Mutating a minibinder against a Piroplasmida C-CAP/cofactor C-like protein

The target is a C-CAP/cofactor C-like domain-containing protein from Piroplasmida, possibly represented here by a single domain.

Target sequence: MSTSCAVNSSSNSAAPVFELKNDTWTVAHQNNTTLDMSRVTKTQSIQVCECNDVKIVIPDKIVSLSLVMCNKVEVQLNSCITGMEITSCNGVMVRVSSNLPSAAIDKCQQVAFWITSANAETIMFTSCKSGDMNVNINRNTSGNVDEDDWIERPIPEQYEHRFNAKLNLESKPSMLY

Starting binder sequence: NLTISREDFEILQKLYAKLQARLAKTPAGSPEAKEILRKMRMIQKALNQYRREVAEMEAAARQ

This is the structural model for those sequences.
């Protein structure tokens, strides 16, 4: 467990939280709503915890984004300085309009990204204990939406492992998917 | 060619210093200390990447 939700609550149905502390906005226990994060500045981060069926709109650069224990979340993200983390989430869609340096996916199911081809050149994904992950890349560089050209690439989740003649383990993505 | 801008780098340097100061006032091994260290590691990775990219650009310019 590499990420924790920093909310001061002992209840599963705790009241909604939306507060700033130590340069981080904590958003928790939001359901069936759209969250406008335009008040968050480029020196601040966002931690989203225990939210379900929410759309999160982050129109300006922020330091980092963390999603923990969330279900059915759509994020519209401009850019992050360090990156984002998604932990123990199910059904997450992330649309990135500018730059996301890295994304860590841990204990998640059904995670999809939509990124630009420029961002695809630099972004790093890490995944652990996660499945059904895809990255959609827009090859359109013209700025004209009529020329959008999306291709989809899966992030591997299943592997074949075999020993070689030197008794070292070699691994590759499985074709069974 | 840079993963983050010079402005972003300066933002992260300031955040790192703030976290370092807060860590000094936080009980070692506490949940809060662990969270501060996690954030510092993420920032340090980005700072190190920037320094490597700048060094690579400077080396290429000399060639």
């Amino acid at each position: 467990m590499s990420t924790s939700c920093a909310v001061n609550s002992s209840s599963n149905s705790a009241a909604p939280v939306f507060e700033l502390k130590n340069d981080t906005w904590t958003v928790a226990h939001q359901n069936n709503t759209t969250l406008d994060m335009s008040r968050v500045t480029k020196t601040q981060s966002i931690q989203v915890c225990e939210c379900n069926d929410v759309k999160i709109v982050i129109p300006d650069k922020i330091v980092s984004l963390s999603l923990v224990m969330c279900n059915k979340v759509e994020v519209q993200l401009n850019s992050c300085i360090t990156g984002m983390e998604i932990t123990s989430c199910n059904g997450v869609m992330v649309r990135v309009s500018s730059n996301l340096p890295s994304a860590a996916i841990d204990k998640c199911q059904q995670v999809a990204f939509w990124i630009t081809s420029a961002n695809a050149e630099t972004i790093m994904f890490t995944s652990c204990k996660s499945g059904d992950m895809n990255v959609n890349i827009n090859r359109n560089t013209s700025g004209n939406v009529d020329e959008d050209d999306w291709i989809e690439r899966p992030i591997p989740e299943q592997y074949e492992h075999r020993f070689n003649a030197k008794l070292n383990l070699e691994s590759k993505p499985s074709m069974l998917y | 060619n840079l993963t983050i801008s010079r402005e972003d780098f300066e933002i992260l340097q300031k955040l790192y210093a703030k976290l370092q100061a807060r860590l000094a006032k936080t009980p070692a091994g506490s949940p809060e200390a662990k969270e501060i260290l996690r954030k510092m590691r993420m920032i340090q990775k980005a700072l190190n990447q920037y320094r490597r990219e700048v060094a690579e650009m400077e080396a290429a310019a000399r060639q």

All structures and binding outcomes described here are computational predictions, and none has been measured.

The first candidate, Lys18→Tyr + Arg22→Gly in the binder's first helix, is predicted to weaken binding greatly. Lys18 forms a salt bridge with target Asp23, which the uncharged tyrosine only grazes, and glycine gives up the packing of Arg22 against target Asn22. Binder Ile11 and Leu15 also lose some contact. Either mutation could be responsible, and the starting design remains the current lead.

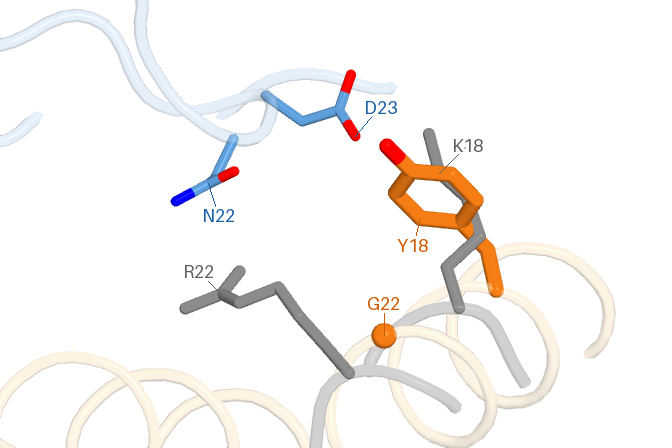
Lys18→Tyr + Arg22→Gly near target Asn22 and Asp23, with old side chains in gray, new ones in orange and target residues in blue. Each close-up shows one of several predicted models, with close polar atoms joined by dashes; the text goes by what most predictions agree on, which may be fewer bonds.

Ile11→Asp, in the same helix, underperforms the current lead in silico. Isoleucine packs against target Lys42, Thr43 and Ile81. Aspartate keeps the Thr43 contact and forms a salt bridge with Lys42, but no longer reaches Ile81. The new charge pair probably cannot repay the lost hydrophobic packing and the cost of taking a carboxylate out of water.

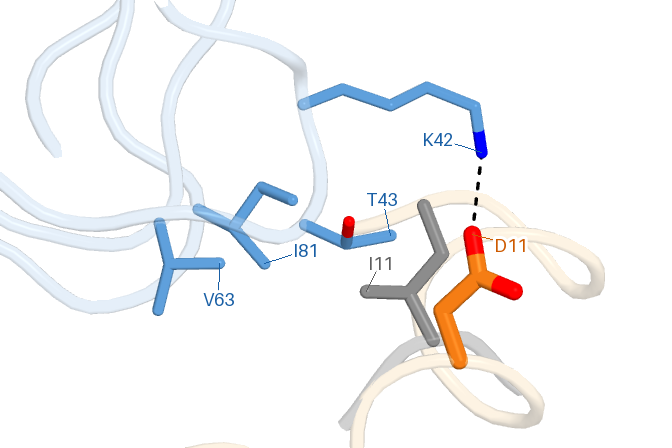
Ile11→Asp beside target Lys42, Thr43, Val63 and Ile81.

Asp8→Trp + Arg22→Asn is predicted to bind far more weakly. In the current lead, Asp8 lies against target Lys61 and Ile81 and pairs with the lysine's charge, while Arg22 rests on target Asn22. The mutant cannot be placed reliably on the target, so its contacts are unknown. A bulky indole may crowd the Asp8 site, though the change at position 22 could also contribute.

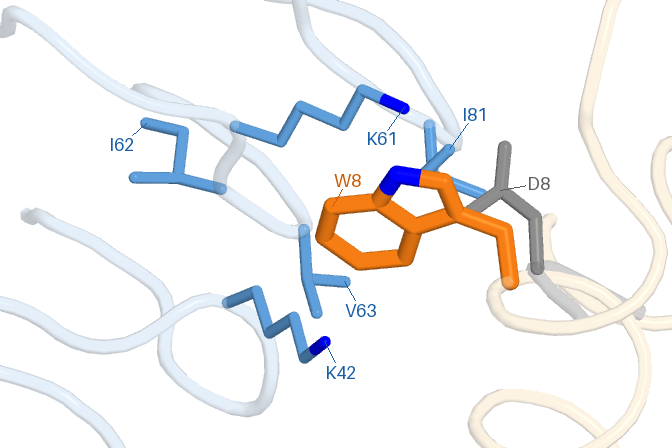
Asp8→Trp with target Lys42, Lys61, Val63 and Ile81.

Leu12→Thr + Arg38→Asp also underperforms by a wide margin in silico, and yields no dependable model of the complex. Leu12 normally packs against target Ile81 and Thr82, and Arg38, in the second helix, forms a salt bridge with target Glu85. Threonine makes the first site more polar, while aspartate would face a like charge at the second. Both are plausible liabilities.

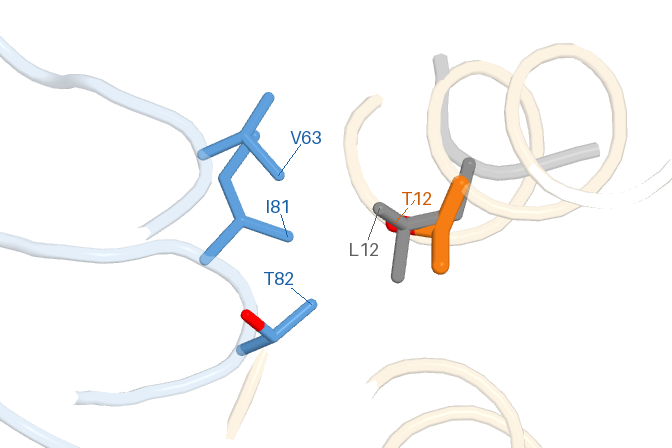
Leu12→Thr next to target Val63, Ile81 and Thr82.

On its own, Leu12→Tyr is predicted to weaken binding severely. The binder again has no well-defined position on the target, and this time a single mutation is responsible. The space that leucine occupies against target Ile81 and Thr82 probably cannot accommodate a large, rigid ring tipped with a hydroxyl.

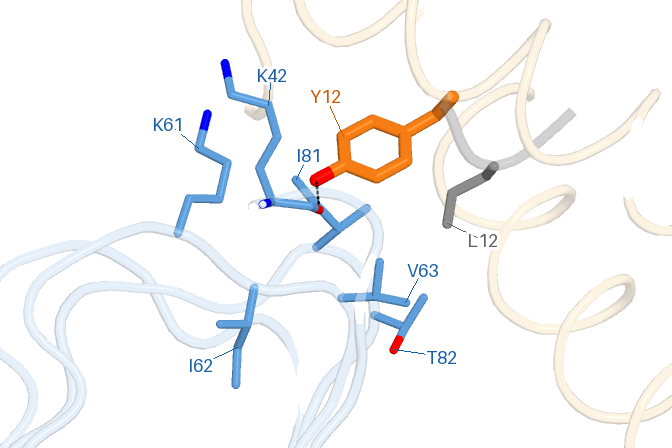
Leu12→Tyr among target Lys61, Val63, Ile81 and Thr82.

With Lys18→Leu + Arg22→Tyr, predicted binding falls sharply. Tyr22 keeps the packing on target Asn22, extends it to Asp23 and hydrogen-bonds to that aspartate, while binder Glu32 gains a salt bridge with target Lys21. Leu18, however, only brushes Asp23. The added contacts may not make up for the missing lysine salt bridge, although both positions have changed.

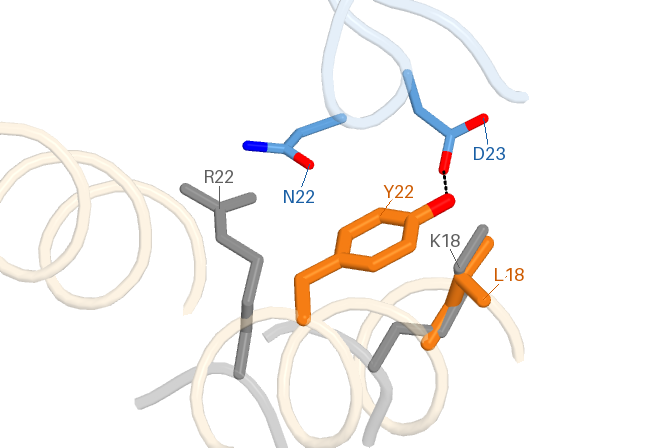
Lys18→Leu + Arg22→Tyr facing target Asn22 and Asp23.

Leu15→Arg + Lys18→His underperforms the current lead in silico. Leu15, in the first helix, packs against target Asp23 and Val63. Arginine stays on Asp23 and hydrogen-bonds to target Ser45, but leaves the nonpolar Val63. Histidine, shorter than lysine and usually neutral, loses the Asp23 salt bridge, and the hydrogen bond from binder Lys39 to target Thr24 disappears too. Any of these losses could matter.

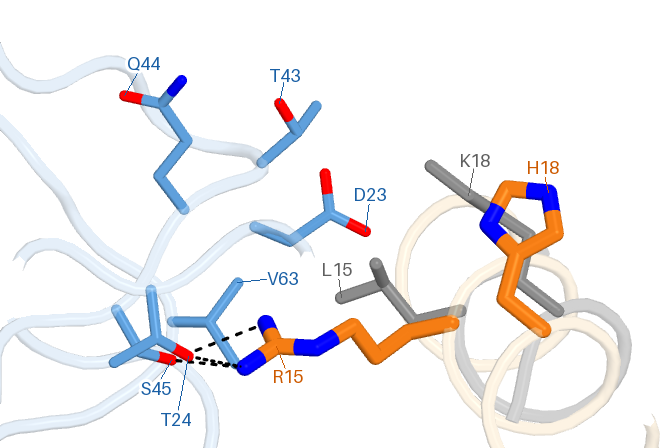
Leu15→Arg + Lys18→His with target Asp23, Thr24, Ser45 and Val63.

Glu7→Met + Leu12→Val leaves predicted binding about the same. Methionine gives up the first helix's salt bridge from Glu7 to target Lys42, which appears dispensable here. Valine holds on to target Ile81 but not Thr82, which binder Ala46 now contacts. Valine resembles threonine in shape, so the earlier Leu12→Thr + Arg38→Asp result more likely reflects polarity or charge reversal than reduced size. Neither mutation is kept.

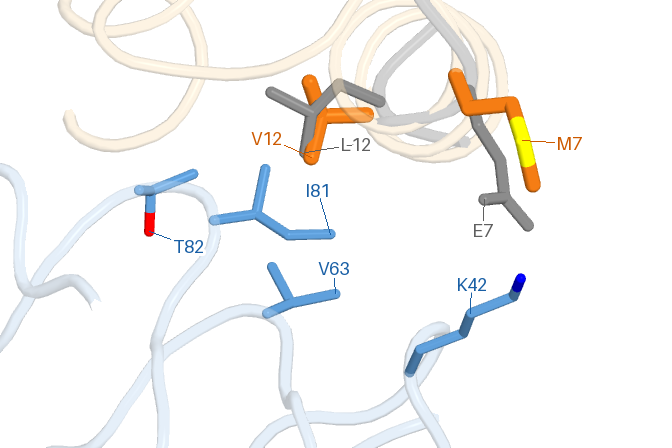
Glu7→Met + Leu12→Val near target Lys42, Val63, Ile81 and Thr82.

For Leu15→Trp + Lys18→Gly, the prediction is much weaker binding, with no trustworthy arrangement of the two proteins. Tryptophan may be too large for the leucine's place against target Asp23 and Val63. Glycine removes the charge that pairs with Asp23 and tends to destabilize helices. Every replacement of Lys18 so far accompanies a predicted loss, but always alongside another mutation.

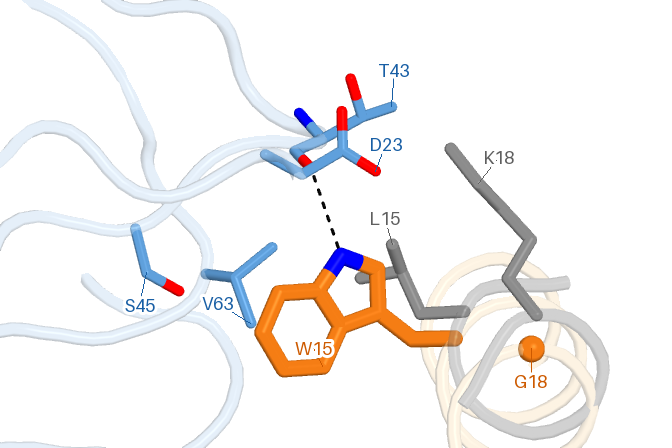
Leu15→Trp + Lys18→Gly beside target Asp23, Thr43, Ser45 and Val63.

Gln49→Arg, in the second helix, is predicted to strengthen binding. Glutamine has no lasting contact with the target, whereas arginine hydrogen-bonds to the backbone of target Pro101 and Thr122. Its greater reach and its guanidinium group, a good donor to backbone carbonyls, probably explain the gain. Binder Ala46 also settles against target Thr82. This candidate becomes the current lead.

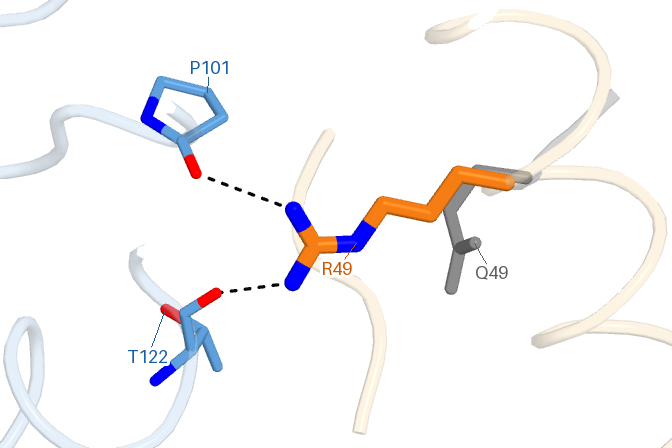
Gln49→Arg with target Pro101 and Thr122.

Lys39→Gln + Leu47→Met, both in the second helix, outperforms that design in silico. Glutamine retains only a faint contact with target Thr24, where lysine makes a hydrogen bond, and neither leucine nor methionine at position 47 engages the target consistently. The contacts do not explain the improvement, and neither mutation can be credited alone. Both join Arg49 in the current lead.

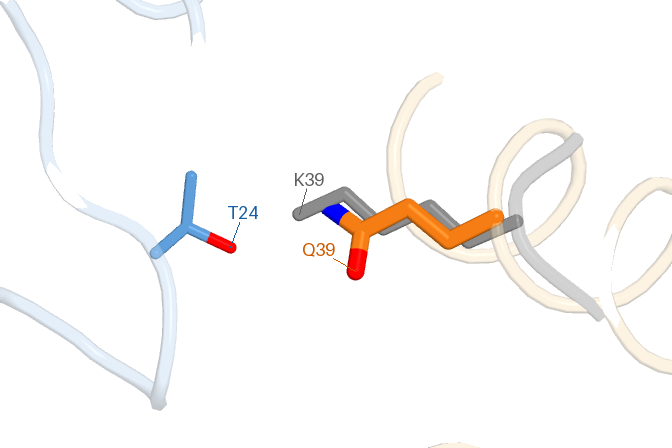
Lys39→Gln near target Thr24.

Asp8→Asn makes little difference to predicted binding. Asparagine still packs on target Ile81 and replaces the Lys61 salt bridge with a hydrogen bond. Binder Glu7 picks up a salt bridge to Lys61 and Tyr50 engages Ile81, while binder Thr3, Ile4 and Arg49 lose contacts. Position 8 thus seems not to need a charge if it stays small and polar. The current lead retains aspartate.

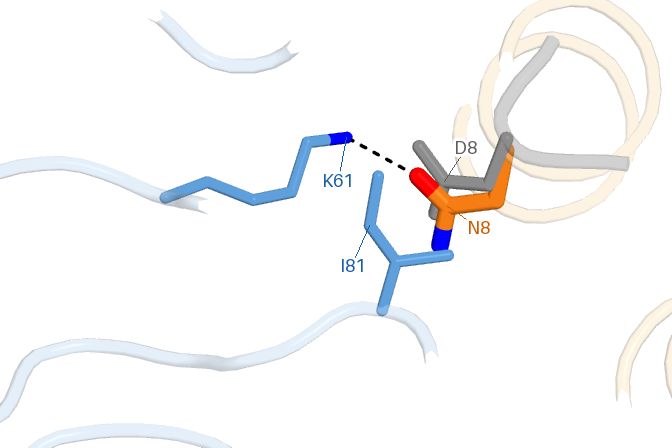
Asp8→Asn beside target Lys61 and Ile81.

Leu12→Met + Gln39→Tyr is predicted to weaken binding. Methionine packs on target Ile81 and Thr82 just as leucine does, and tyrosine skims target Thr24, Ser45, Gln47 and Ser64 without a firm hold. The contacts offer no clear cause, and the loss could come from either position.

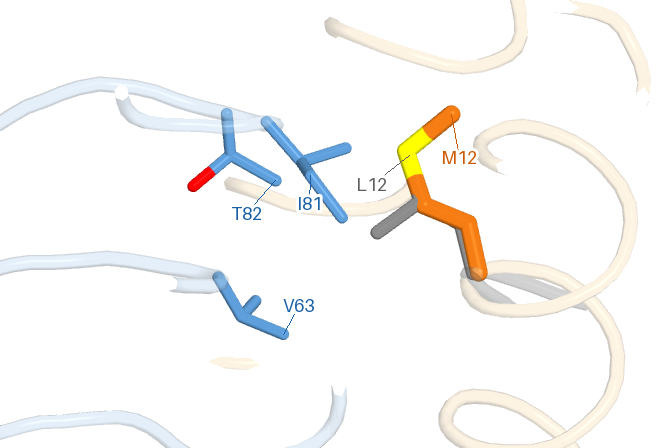
Leu12→Met against target Val63, Ile81 and Thr82.

Glu35→Asp + Gln44→Ala, in the second helix, performs on a par with the current lead in silico and is not adopted. Glu35 only brushes target Ser4 and Gln47, and the shorter aspartate still grazes Gln47. Position 44 has no stable target contact in either form, so there is probably little to lose at these sites.

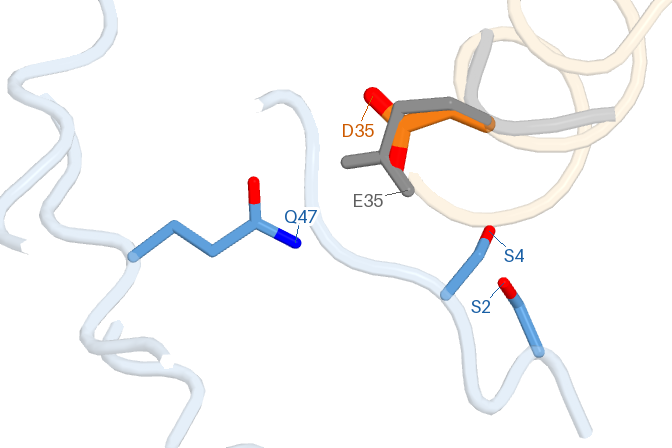
Glu35→Asp near target Ser2, Ser4 and Gln47.

Ala28→Pro has no appreciable effect on predicted binding. The residue sits in the loop between the binder's helices, and neither side chain engages the target. The loop apparently tolerates proline's restricted backbone without benefit, and alanine stays.

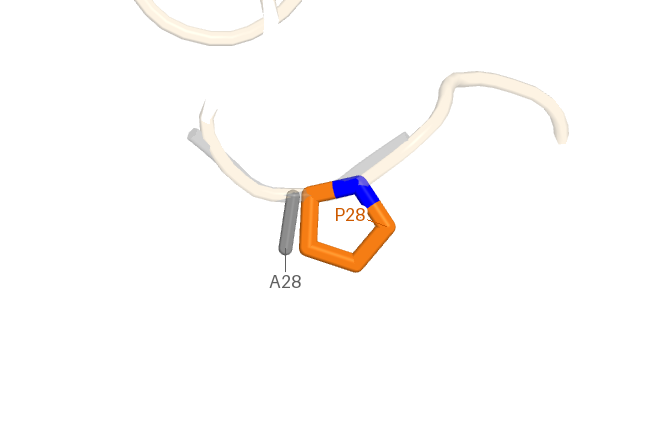
Ala28→Pro, with no target residue close enough to be drawn.

Ile43→Val likewise matches the current lead in silico and is set aside. Both side chains make only glancing contact with target Thr82 from the second helix, which may be why trimming one carbon matters little, even though binder Leu15 loses its packing on target Asp23.

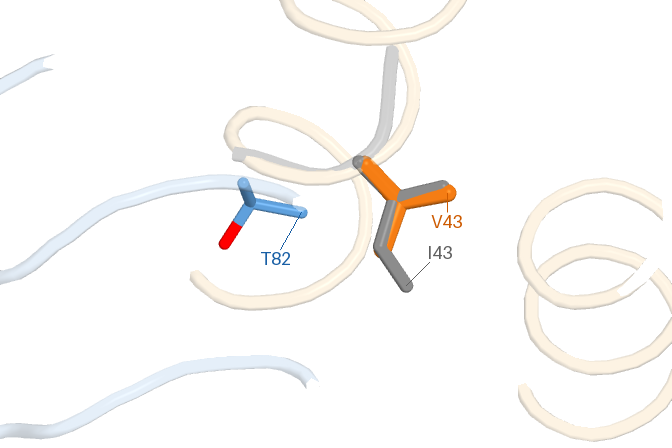
Ile43→Val next to target Thr82.

Glu35→Ala + Ala46→Leu is predicted to bind more weakly than the current lead. Alanine drops the marginal contacts of Glu35. Leucine packs on target Thr82 as Ala46 does, but binder Leu12 loses Thr82, Ile4 loses target Ile81, and Thr3 loses its backbone hydrogen bond to target Asn99. The larger side chain may wedge this end of the interface apart, though it is not tested alone.

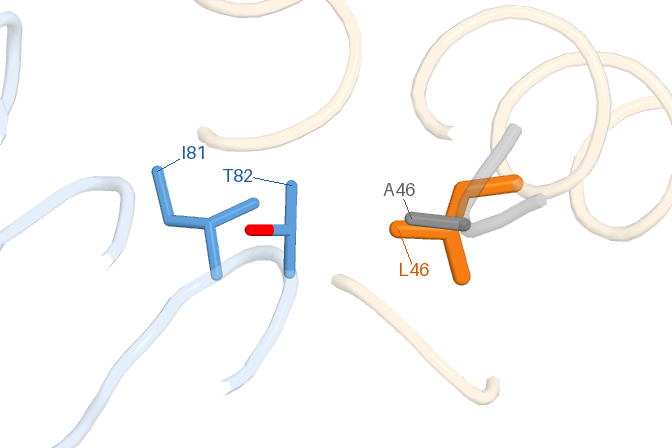
Ala46→Leu beside target Ile81 and Thr82.

The best design overall carries Lys39→Gln + Leu47→Met + Gln49→Arg. It outperforms the starting design in silico, and its interface is modelled with confidence.

Final binder sequence: NLTISREDFEILQKLYAKLQARLAKTPAGSPEAKEILRQMRMIQKAMNRYRREVAEMEAAARQ

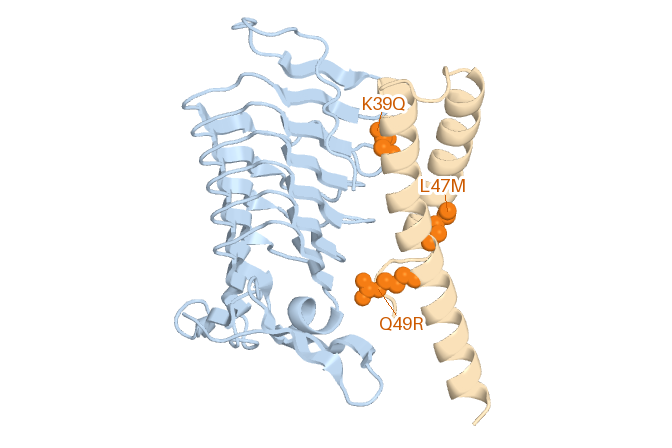
The whole final complex, with the target in pale blue, the binder in pale orange and side chains that differ from the start as orange spheres.

Against this target, the predictions favor a compact hydrophobic core, with binder Ile4, Ile11, Leu12 and Leu15 covering a surface formed by target Thr43, Val63, Ile81 and Thr82. Position 11 does better with isoleucine than with aspartate, even when the latter finds a charged partner. Position 12 suits leucine, appears to tolerate valine and fares very poorly with tyrosine. Paired mutations suggest, less firmly, keeping leucine at 15 and a small residue at 46.

Around that core, the predictions favor arginine at binder position 49, where it reaches the backbone of target Pro101 and Thr122, and Gln39 with Met47 as a pair, for reasons that remain unclear. Position 8 accepts aspartate or asparagine opposite target Lys61. Binder Lys18 and Arg38 are best left positive to meet target Asp23 and Glu85, and Arg22 left against target Asn22, although none is tested singly. The changes to avoid are bulky aromatics at binder positions 8, 12 and 15, new charges in the hydrophobic core, and loss of the positive charges facing the target's acidic residues.